The target was an RxLR effector protein from Phytophthora parasitica.

Target sequence: MARADAFNKKAELLAKHQTWIAKGMSVDDAFNAYKLQNKGRAIFGSDDVVDWAKFVKIEAGKENVGVKVLESLQKQYSDVVLARMIQSATTSSNPRVSKLATKVQTAQFTKWKNNLVGLKDVKKNLKAQVDAEAWSTVNRDLVKAYEIFRAS

Starting nanobody (VHH), numbered sequentially along the chain: QVQLQESGGGLVQAGGSLRLSCAASGRIAEIKVTGWYRQAPGKERELVATIVSWGDTLYADSVRGRFTIARDNAKNTVYLQMNSLNPEDTAVYYCNALAREEGSSLYSNYWGQGTQVTVSS

The two are predicted to dock like this:
Amino acid sequence: MARADAFNKKAELLAKHQTWIAKGMSVDDAFNAYKLQNKGRAIFGSDDVVDWAKFVKIEAGKENVGVKVLESLQKQYSDVVLARMIQSATTSSNPRVSKLATKVQTAQFTKWKNNLVGLKDVKKNLKAQVDAEAWSTVNRDLVKAYEIFRAS
Amino acid sequence: QVQLQESGGGLVQAGGSLRLSCAASGRIAEIKVTGWYRQAPGKERELVATIVSWGDTLYADSVRGRFTIARDNAKNTVYLQMNSLNPEDTAVYYCNALAREEGSSLYSNYWGQGTQVTVSS
């Protein structure tokens, strides 16, 4: 992609987000404006989720992106379904997606740790999903990631 | 009522430098984004540079390496240092800020009146 096209995209996105903020749009309003409620499990496969996260960064501040994105997504997905989707996205070939997914995962693991959610609880909830076998590799990696997070 | 006032424009020889200032006045609670646009005769207004509240910058390719945007949070002032100016930089330069007044939950886009920069060959 040419450098001029990348600049034009960034400038257009900034102008759109400034307009939306000036209209009083919330993080959830921007989620809906990007049509992310229609993406289902493919949400992290779209550039729109990254663009939405850039809105969140301006609206809520750089430090709050992970927490605010997590809060909005938790209105759409159960906690454990979301957790494995996030884990899968941490290894995305798109570095903007994997970076976002890592921020959101840190926020979710922090909530789990603060609420005394243990490894046994996470394993049990993942195993209870009807499609657990299809997600077995992601689920194993997710449990490992949480184990590492808790030890730190 | 937030107001933006540009200063520092003028006439300069090619290869010269200018520093534009944009001072924001009023009861400002927060500025999320501030930056500079320019409009040359017969052309549409174009983005030159922006800086967001956490310090990240964005520059048009035509000015990268020559122009620097910087913010003085204590003075609510943004600067555009313009070096190695050429006649193609001739334009009216406008300051823009996305900001919220004290006591308000709403942000607004504010614009200055513009300052003329003229670069002679």
């Amino acid at each position: 992609m040419a450098r001029a096209d990348a600049f034009n995209k960034k400038a257009e996105l900034l102008a759109k987000h400034q307009t939306w903020i000036a209209k009083g749009m919330s993080v959830d309003d921007a989620f809906n404006a990007y049509k992310l409620q229609n993406k289902g499990r493919a949400i992290f496969g779209s550039d729109d989720v990254v663009d939405w996260a850039k809105f969140v960064k301006i609206e809520a501040g750089k430090e709050n992106v992970g927490v605010k994105v997590l809060e909005s997504l938790q209105k759409q997905y159960s906690d454990v379904v979301l957790a494995r989707m996030i884990q899968s996205a941490t290894t995305s070939s798109n570095p903007r997606v994997s970076k976002l997914a890592t921020k959101v995962q840190t926020a979710q693991f922090t909530k789990w740790k603060n609420n005394l959610v243990g490894l046994k609880d996470v394993k049990k909830n993942l195993k209870a999903q009807v499609d657990a076998e299809a997600w077995s590799t992601v689920n194993r990696d997710l449990v490992k990631a949480y184990e590492i997070f808790r030890a730190s | 009522q937030v107001q933006l006032q540009e200063s520092g424009g003028g006439l300069v020889q090619a290869g010269g430098s200018l520093r534009l200032s944009c001072a924001a006045s009023g009861r400002i609670a927060e500025i999320k984004v501030t930056g500079w646009y320019r409009q040359a005769p017969g052309k549409e207004r174009e983005l030159v540079a922006t800086i967001v509240s956490w310090g990240d910058t964005l520059y048009a390719d035509s000015v990268r390496g020559r122009f620097t945007i910087a913010r003085d949070n204590a003075k609510n002032t943004v600067y555009l240092q313009m070096n190695s100016l050429n006649p193609e930089d001739t334009a009216v330069y406008y300051c823009n800020a996305l900001a919220r007044e004290e006591g308000s939950s709403l942000y607004s886009n504010y614009w200055g009146q513009g300052t003329q920069v003229t670069v002679s060959s």

All structures and binding outcomes described here were predicted by a model rather than measured.

## Mutant 1

K32→N + Y59→E + N96→V was predicted to bind much more weakly than the starting design, which remained the running best. Binder K32 had hydrogen-bonded to the backbone of target I58 and E59, binder N96 had bonded to target Q18, and binder Y59 had grazed target F7. The mutant could not be placed reliably, so loss of these bonds is only a possible cause.

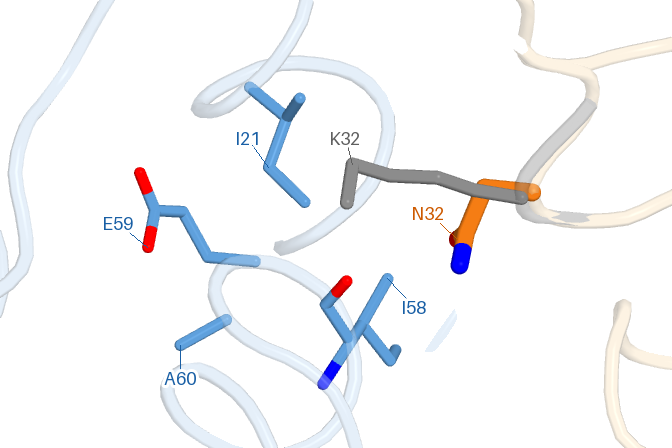
K32→N overlaid on the earlier pose near target I21, I58 and E59, with the old side chain gray, the new one orange and target residues blue. Throughout, dashed lines are the polar contacts of just the one model drawn; the description keeps to bonds found in a majority of the models.

## Mutant 2

Predicted affinity was lower for T50→N + N109→M. Binder N50 lay against target L14, as threonine had. Binder M109 touched target Q18 without the former hydrogen bond, and binder N96 lost its bond to Q18 too. Either those losses or a more polar group beside the leucine may have been costly.

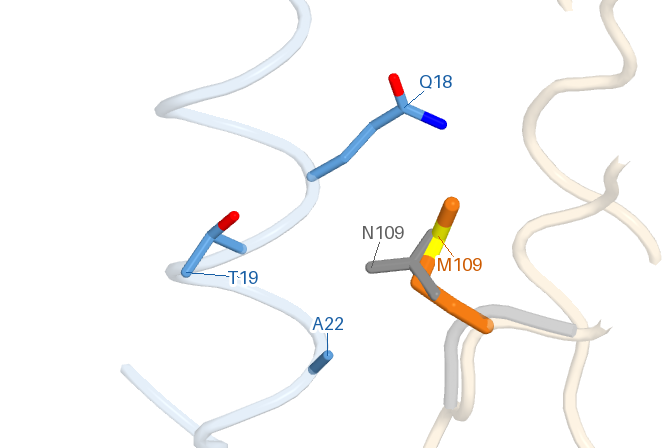
N109→M beside target Q18, T19 and A22.

## Mutant 3

W54→E + L98→H + N109→F had a strongly negative predicted effect, and no dependable complex emerged. Previously, binder W54 had rested on target K57, I58 and K62, binder L98 on target Q18 and I21, and binder N109 had hydrogen-bonded to Q18. Polar replacements for the tryptophan and leucine probably suited these surfaces poorly.

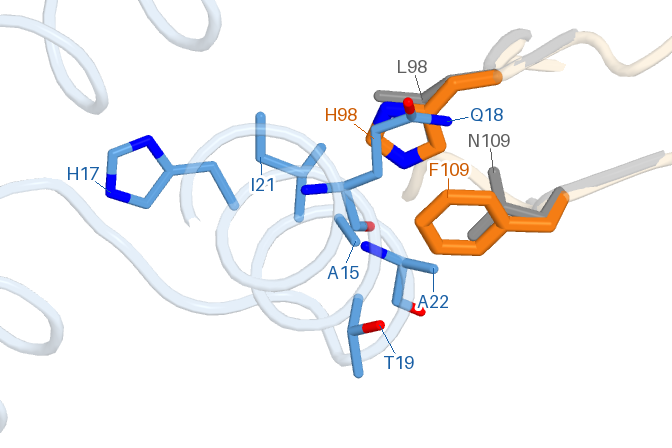
L98→H + N109→F overlaid on the earlier pose near target Q18, I21 and A22.

## Mutant 4

By the model, W54→F + N96→S was less likely to bind. The smaller ring of binder F54 reached target K57 and K62 but not I58, while binder S96 appeared too short to reach target Q18. Binder V33 also lost contact with target L14, and binder N109 lost its bond to Q18, suggesting wider loosening.

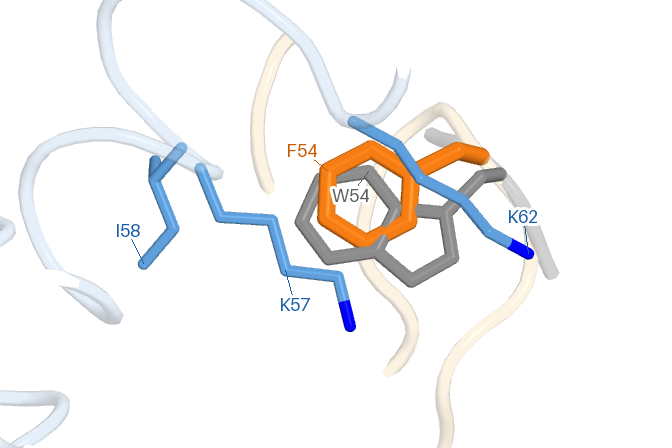
W54→F beside target K57, I58 and K62.

## Mutant 5

L58→M + Y107→A was predicted to bind more tightly and became the running best. Binder M58 kept leucine's contacts with target F7 and K10 and added A11. Binder A107 only brushed target I21 and A22, whereas tyrosine had packed against I21, and binder K32 stopped packing against target E59. Flexible methionine may have fitted the helix better, or removing the bulky ring may have helped.

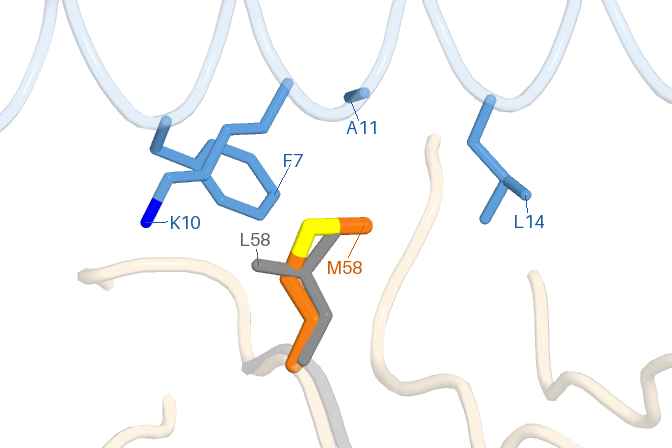
L58→M beside target F7, K10, A11 and L14.

## Mutant 6

W54→Y + M58→L + A107→Y lowered predicted affinity relative to mutant 5. The reversions gave up the contact of binder position 58 with target A11 and restored tyrosine against target I21. Binder Y54, like phenylalanine earlier, touched target K57 and K62 but missed I58, suggesting that a single ring could not span this patch.

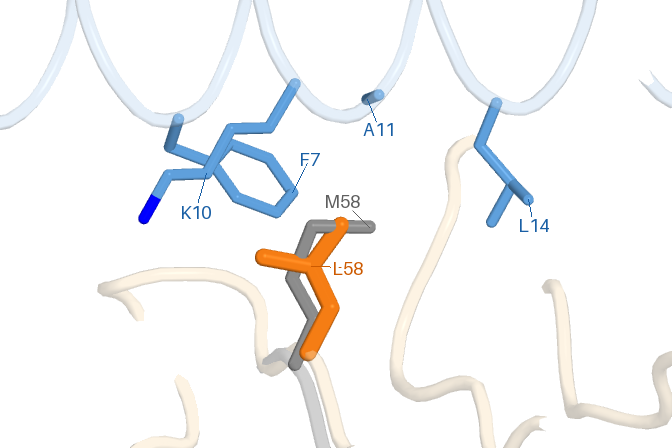
M58→L beside target F7, K10, A11 and L14.

## Mutant 7

V33→K + W54→Y + N96→S was far less likely to bind, according to the model, which found no convincing arrangement. Binder V33 had sat against target L14 and Q18, where a long, charged lysine would probably be hard to accommodate. The other mutations removed the tryptophan that reached target I58 and an amide that bonded to target Q18.

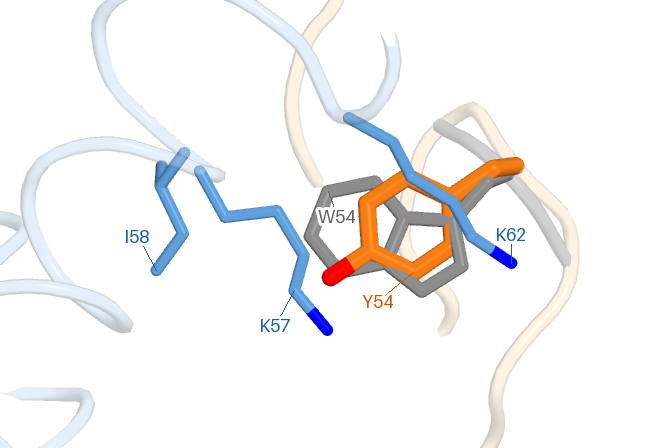
W54→Y overlaid on the earlier pose near target K57, I58 and K62.

## Mutant 8

Predicted affinity was essentially unchanged by V52→L + M58→L + A107→Y, so mutant 5 was retained. Binder L52 grazed target L14, where valine had made no stable contact. Binder D56 gained a salt bridge to target K57, while binder K32 lost contact with target I21. Since the reversions undid mutant 5 without a net penalty, the longer side chain at binder position 52 probably compensated.

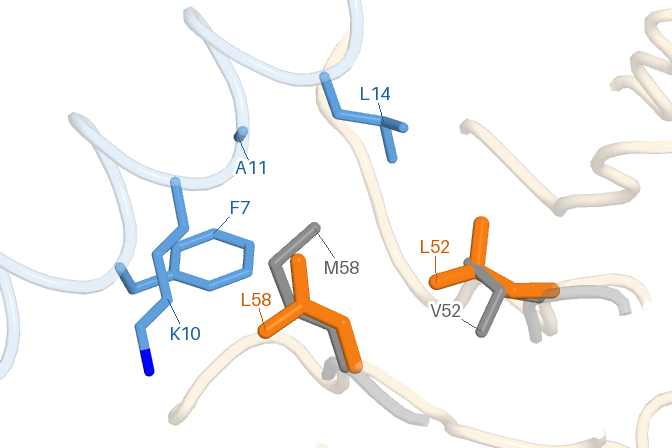
M58→L + V52→L beside target F7, K10, A11 and L14.

## Mutant 9

For V33→I + T50→I + W54→F, predicted affinity was much lower. Binder V33 and T50 had both contacted target L14, and enlarging them together may have crowded it. Phenylalanine at binder position 54 had already missed target I58 in mutant 4. The modelled complex was too uncertain to confirm either explanation.

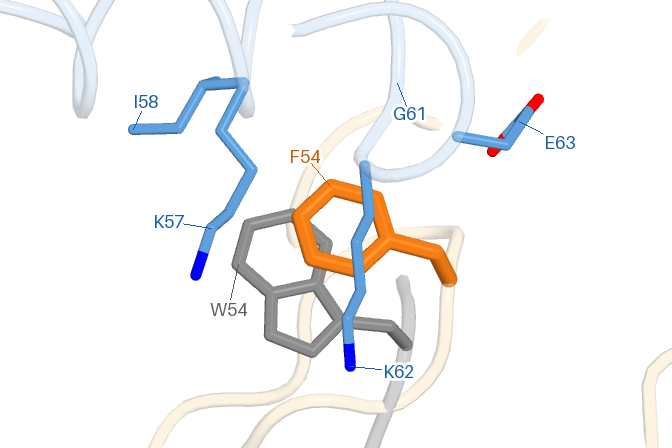
W54→F with target K57, I58 and K62.

## Mutant 10

M58→E + L98→N + A107→F was predicted to bind far more weakly, with no trustworthy placement. Binder M58 had covered target F7, K10 and A11, and binder L98 had covered target Q18 and I21, so polar replacements plausibly sacrificed hydrophobic packing at both sites. The role of binder F107, replacing an alanine that skimmed target I21 and A22, was unclear.

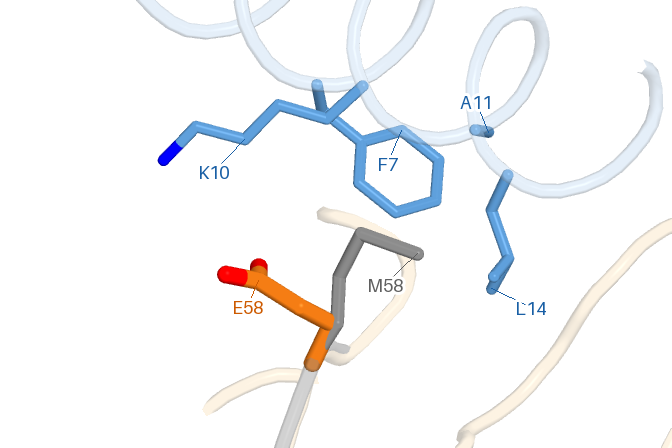
M58→E overlaid on the earlier pose near target F7, K10 and A11.

## Mutant 11

The predicted effect of K32→E + M58→Y + N109→W was about neutral, leaving mutant 5 as the running best. The nanobody docked differently. Binder position 32 moved from target I21, I58 and E59 to G61 and K62, bonding to the K62 backbone, and binder Y58 met target A11 and A15. Binder W109 exchanged the bond to target Q18 for packing against I21 and I58 and a bond to the I58 backbone. The new contacts apparently offset those lost.

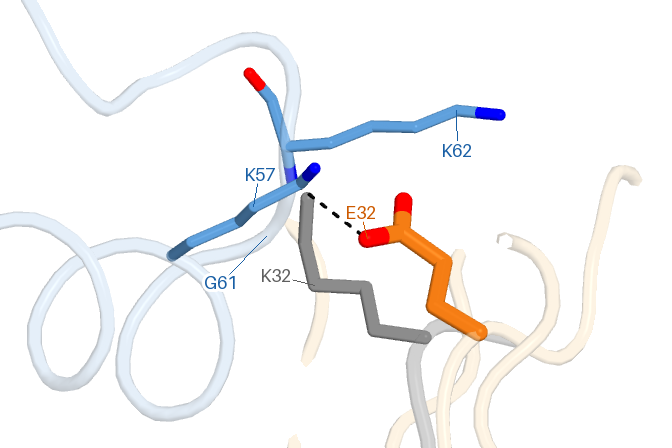
K32→E near target K57, G61 and K62, with the old binder overlaid on the new pose.

## Mutant 12

W54→V + M58→F sharply lowered predicted affinity and left the binding geometry unresolved. Valine was probably too small to replace tryptophan across target K57, I58 and K62. A rigid phenyl ring may also have fitted target F7, K10 and A11 less readily than methionine.

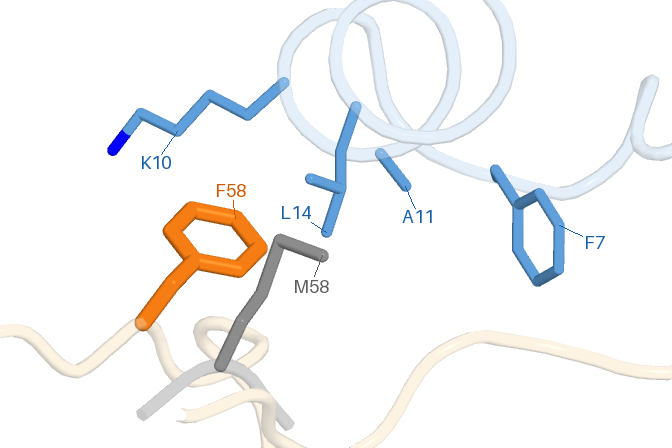
M58→F with target F7, K10, A11 and L14.

## Mutant 13

The model rated N96→V + L98→V + A107→E much less likely to bind and gave no reliable pose. Valine could not reproduce the side-chain bond from binder N96 to target Q18, and it offered less reach than binder L98 toward target I21. Binder E107 may also have brought a charge beside the nonpolar target I21 and A22.

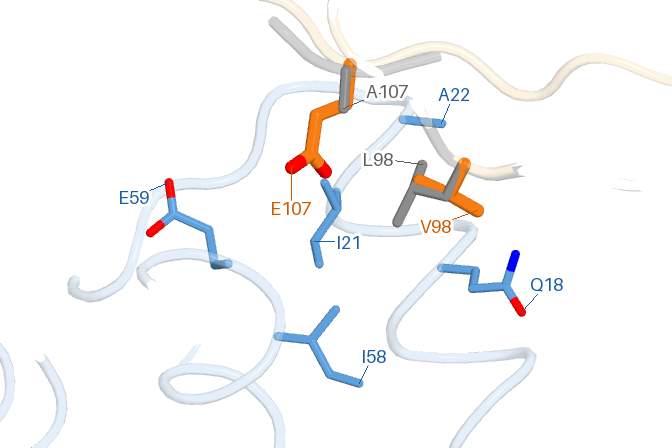
L98→V + A107→E overlaid on the earlier pose near target Q18, I21 and A22.

## Mutant 14

Predicted affinity was higher for M58→L + S108→A + N109→L, which replaced mutant 5 as the running best. Binder L58 retained target F7, K10 and A11, while binder A108 lost serine's light touch on target A22. Binder L109 merely skimmed target Q18 and A22, and neither it nor binder N96 now hydrogen-bonded to Q18. These contacts, mostly losses, did not explain the gain.

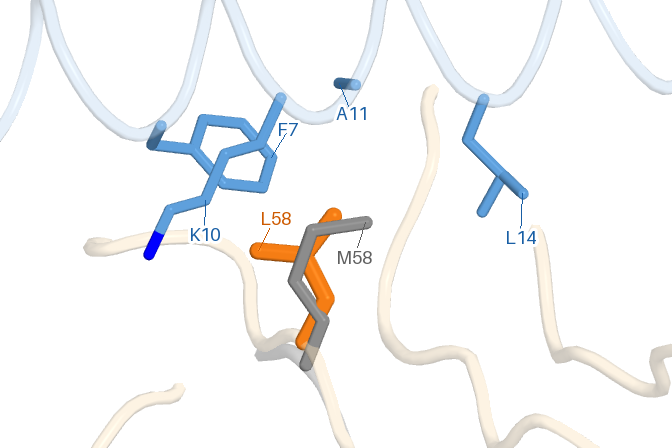
M58→L beside target F7, K10, A11 and L14.

## Mutant 15

T34→E + A107→S + L109→N was predicted to bind more weakly than mutant 14. Binder N96 and N109 nevertheless regained their hydrogen bonds to target Q18, and binder S107 brushed target I21 and A22 as alanine had. Binder position 34 made no stable target contact before or after, so any penalty from glutamate was presumably indirect.

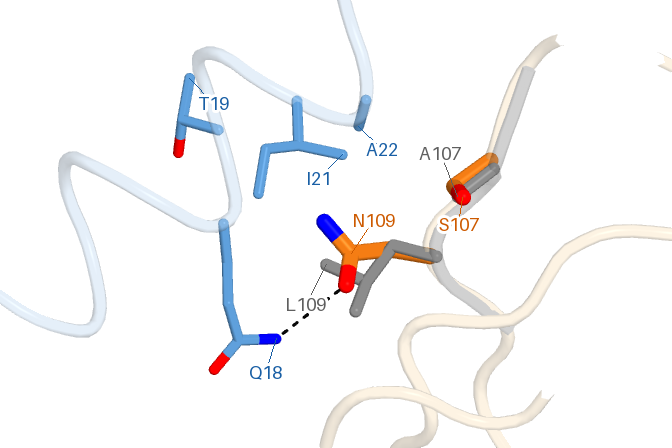
L109→N + A107→S beside target Q18, T19, I21 and A22.

## Mutant 16

V52→F + A107→S + L109→N had a positive predicted effect and succeeded mutant 14 as the running best. Unlike valine, binder F52 bridged target L14 and I58, although binder V33 lost contact with target L14 and Q18. Binder N109 hydrogen-bonded to both the side chain and backbone of Q18, binder N96 regained its own bond there, and binder K32 again met target I21. Mutant 15 shared the last two mutations, so the difference between them pointed to the added aromatic ring, the absence of binder E34, or both.

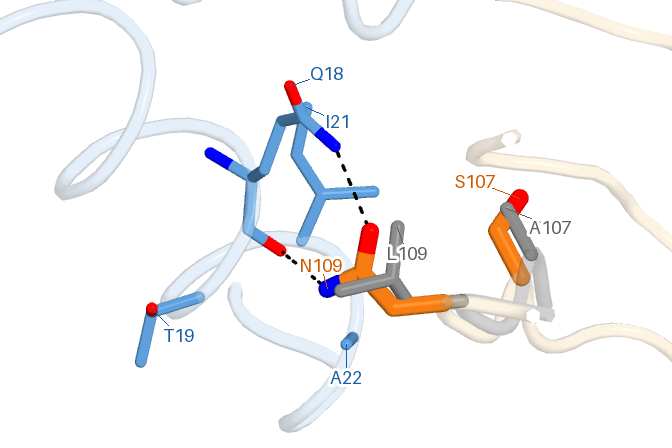
L109→N + A107→S beside target Q18, T19, I21 and A22.

## Mutant 17

With L58→R + L98→I + S107→N, predicted affinity fell far below that of mutant 16, and the nanobody's position became uncertain. Arginine introduced a positive charge where binder L58 had contacted target F7 and K10, possibly repelling the lysine. Isoleucine's different branching may have disturbed the fit against target Q18 and I21. Binder S107 had made only glancing contacts.

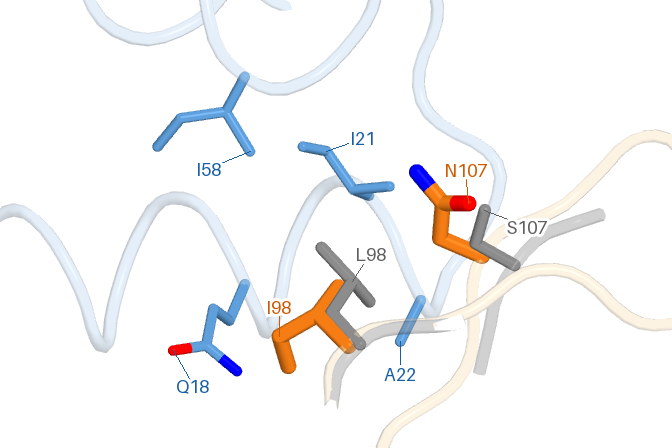
L98→I + S107→N overlaid on the earlier pose near target Q18, I21 and A22.

## Mutant 18

Y59→N + L98→Y + N109→Q was predicted to bind much more weakly and was not kept. In an altered pose, binder Y98 retained target I21 and hydrogen-bonded to target E59, while binder Q109 bonded to the I21 backbone. Both had left target Q18, and binder N59 lacked tyrosine's light contact with target F7. The larger side chains at binder positions 98 and 109 may have displaced the nanobody.

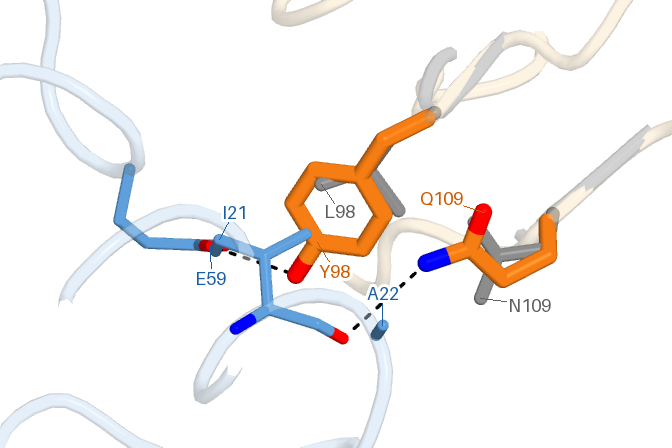
L98→Y + N109→Q near target I21, A22 and E59, with the old binder overlaid on the new pose.

## Final design and target preferences

Mutant 16 was the best overall and was predicted to bind far more tightly than the starting nanobody, from which it differed by V52→F + Y107→S + S108→A.

Final sequence: QVQLQESGGGLVQAGGSLRLSCAASGRIAEIKVTGWYRQAPGKERELVATIFSWGDTLYADSVRGRFTIARDNAKNTVYLQMNSLNPEDTAVYYCNALAREEGSSLSANYWGQGTQVTVSS

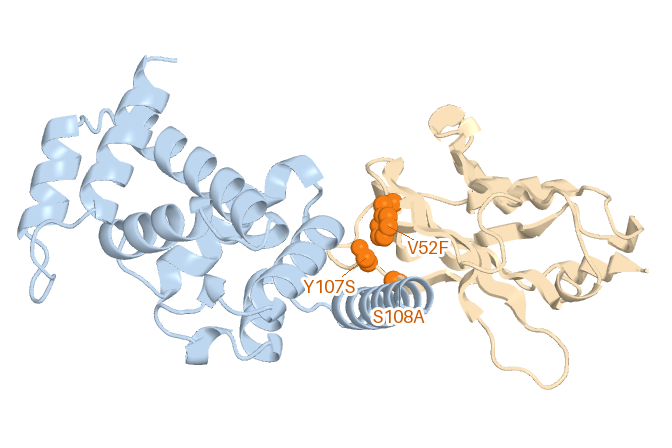
The final complex, with the target pale blue, the binder pale orange and side chains that differ from the start as orange spheres.

The predictions favored hydrophobic coverage of the target's helices. In the confidently modelled final complex, binder framework residues L47 and A60 joined L58 around target F7. In CDR2, binder T50 met target L14, binder F52 linked target L14 to I58, and binder W54 spanned target K57, I58 and K62. In CDR3, binder L98 lay against target Q18 and I21. The favored binder side chains were thus a large hydrophobic one at 52, tryptophan at 54, leucine or methionine at 58, and leucine at 98, with small residues sufficient at 107 and 108.

Polar contacts completed the site, with binder K32 bonding to the backbone of target E59 and binder N96 and N109 to target Q18. The predictions favored keeping asparagine at 96, whereas 109 also accepted leucine, and the Q18 bonds were neither essential nor sufficient for a predicted gain.

The predictions disfavored every mutant that replaced binder W54, N96 or L98, even conservatively, and those that put a charge at binder position 33, 34 or 58. Because these mutations always came with others, each preference remains an inference about the individual position.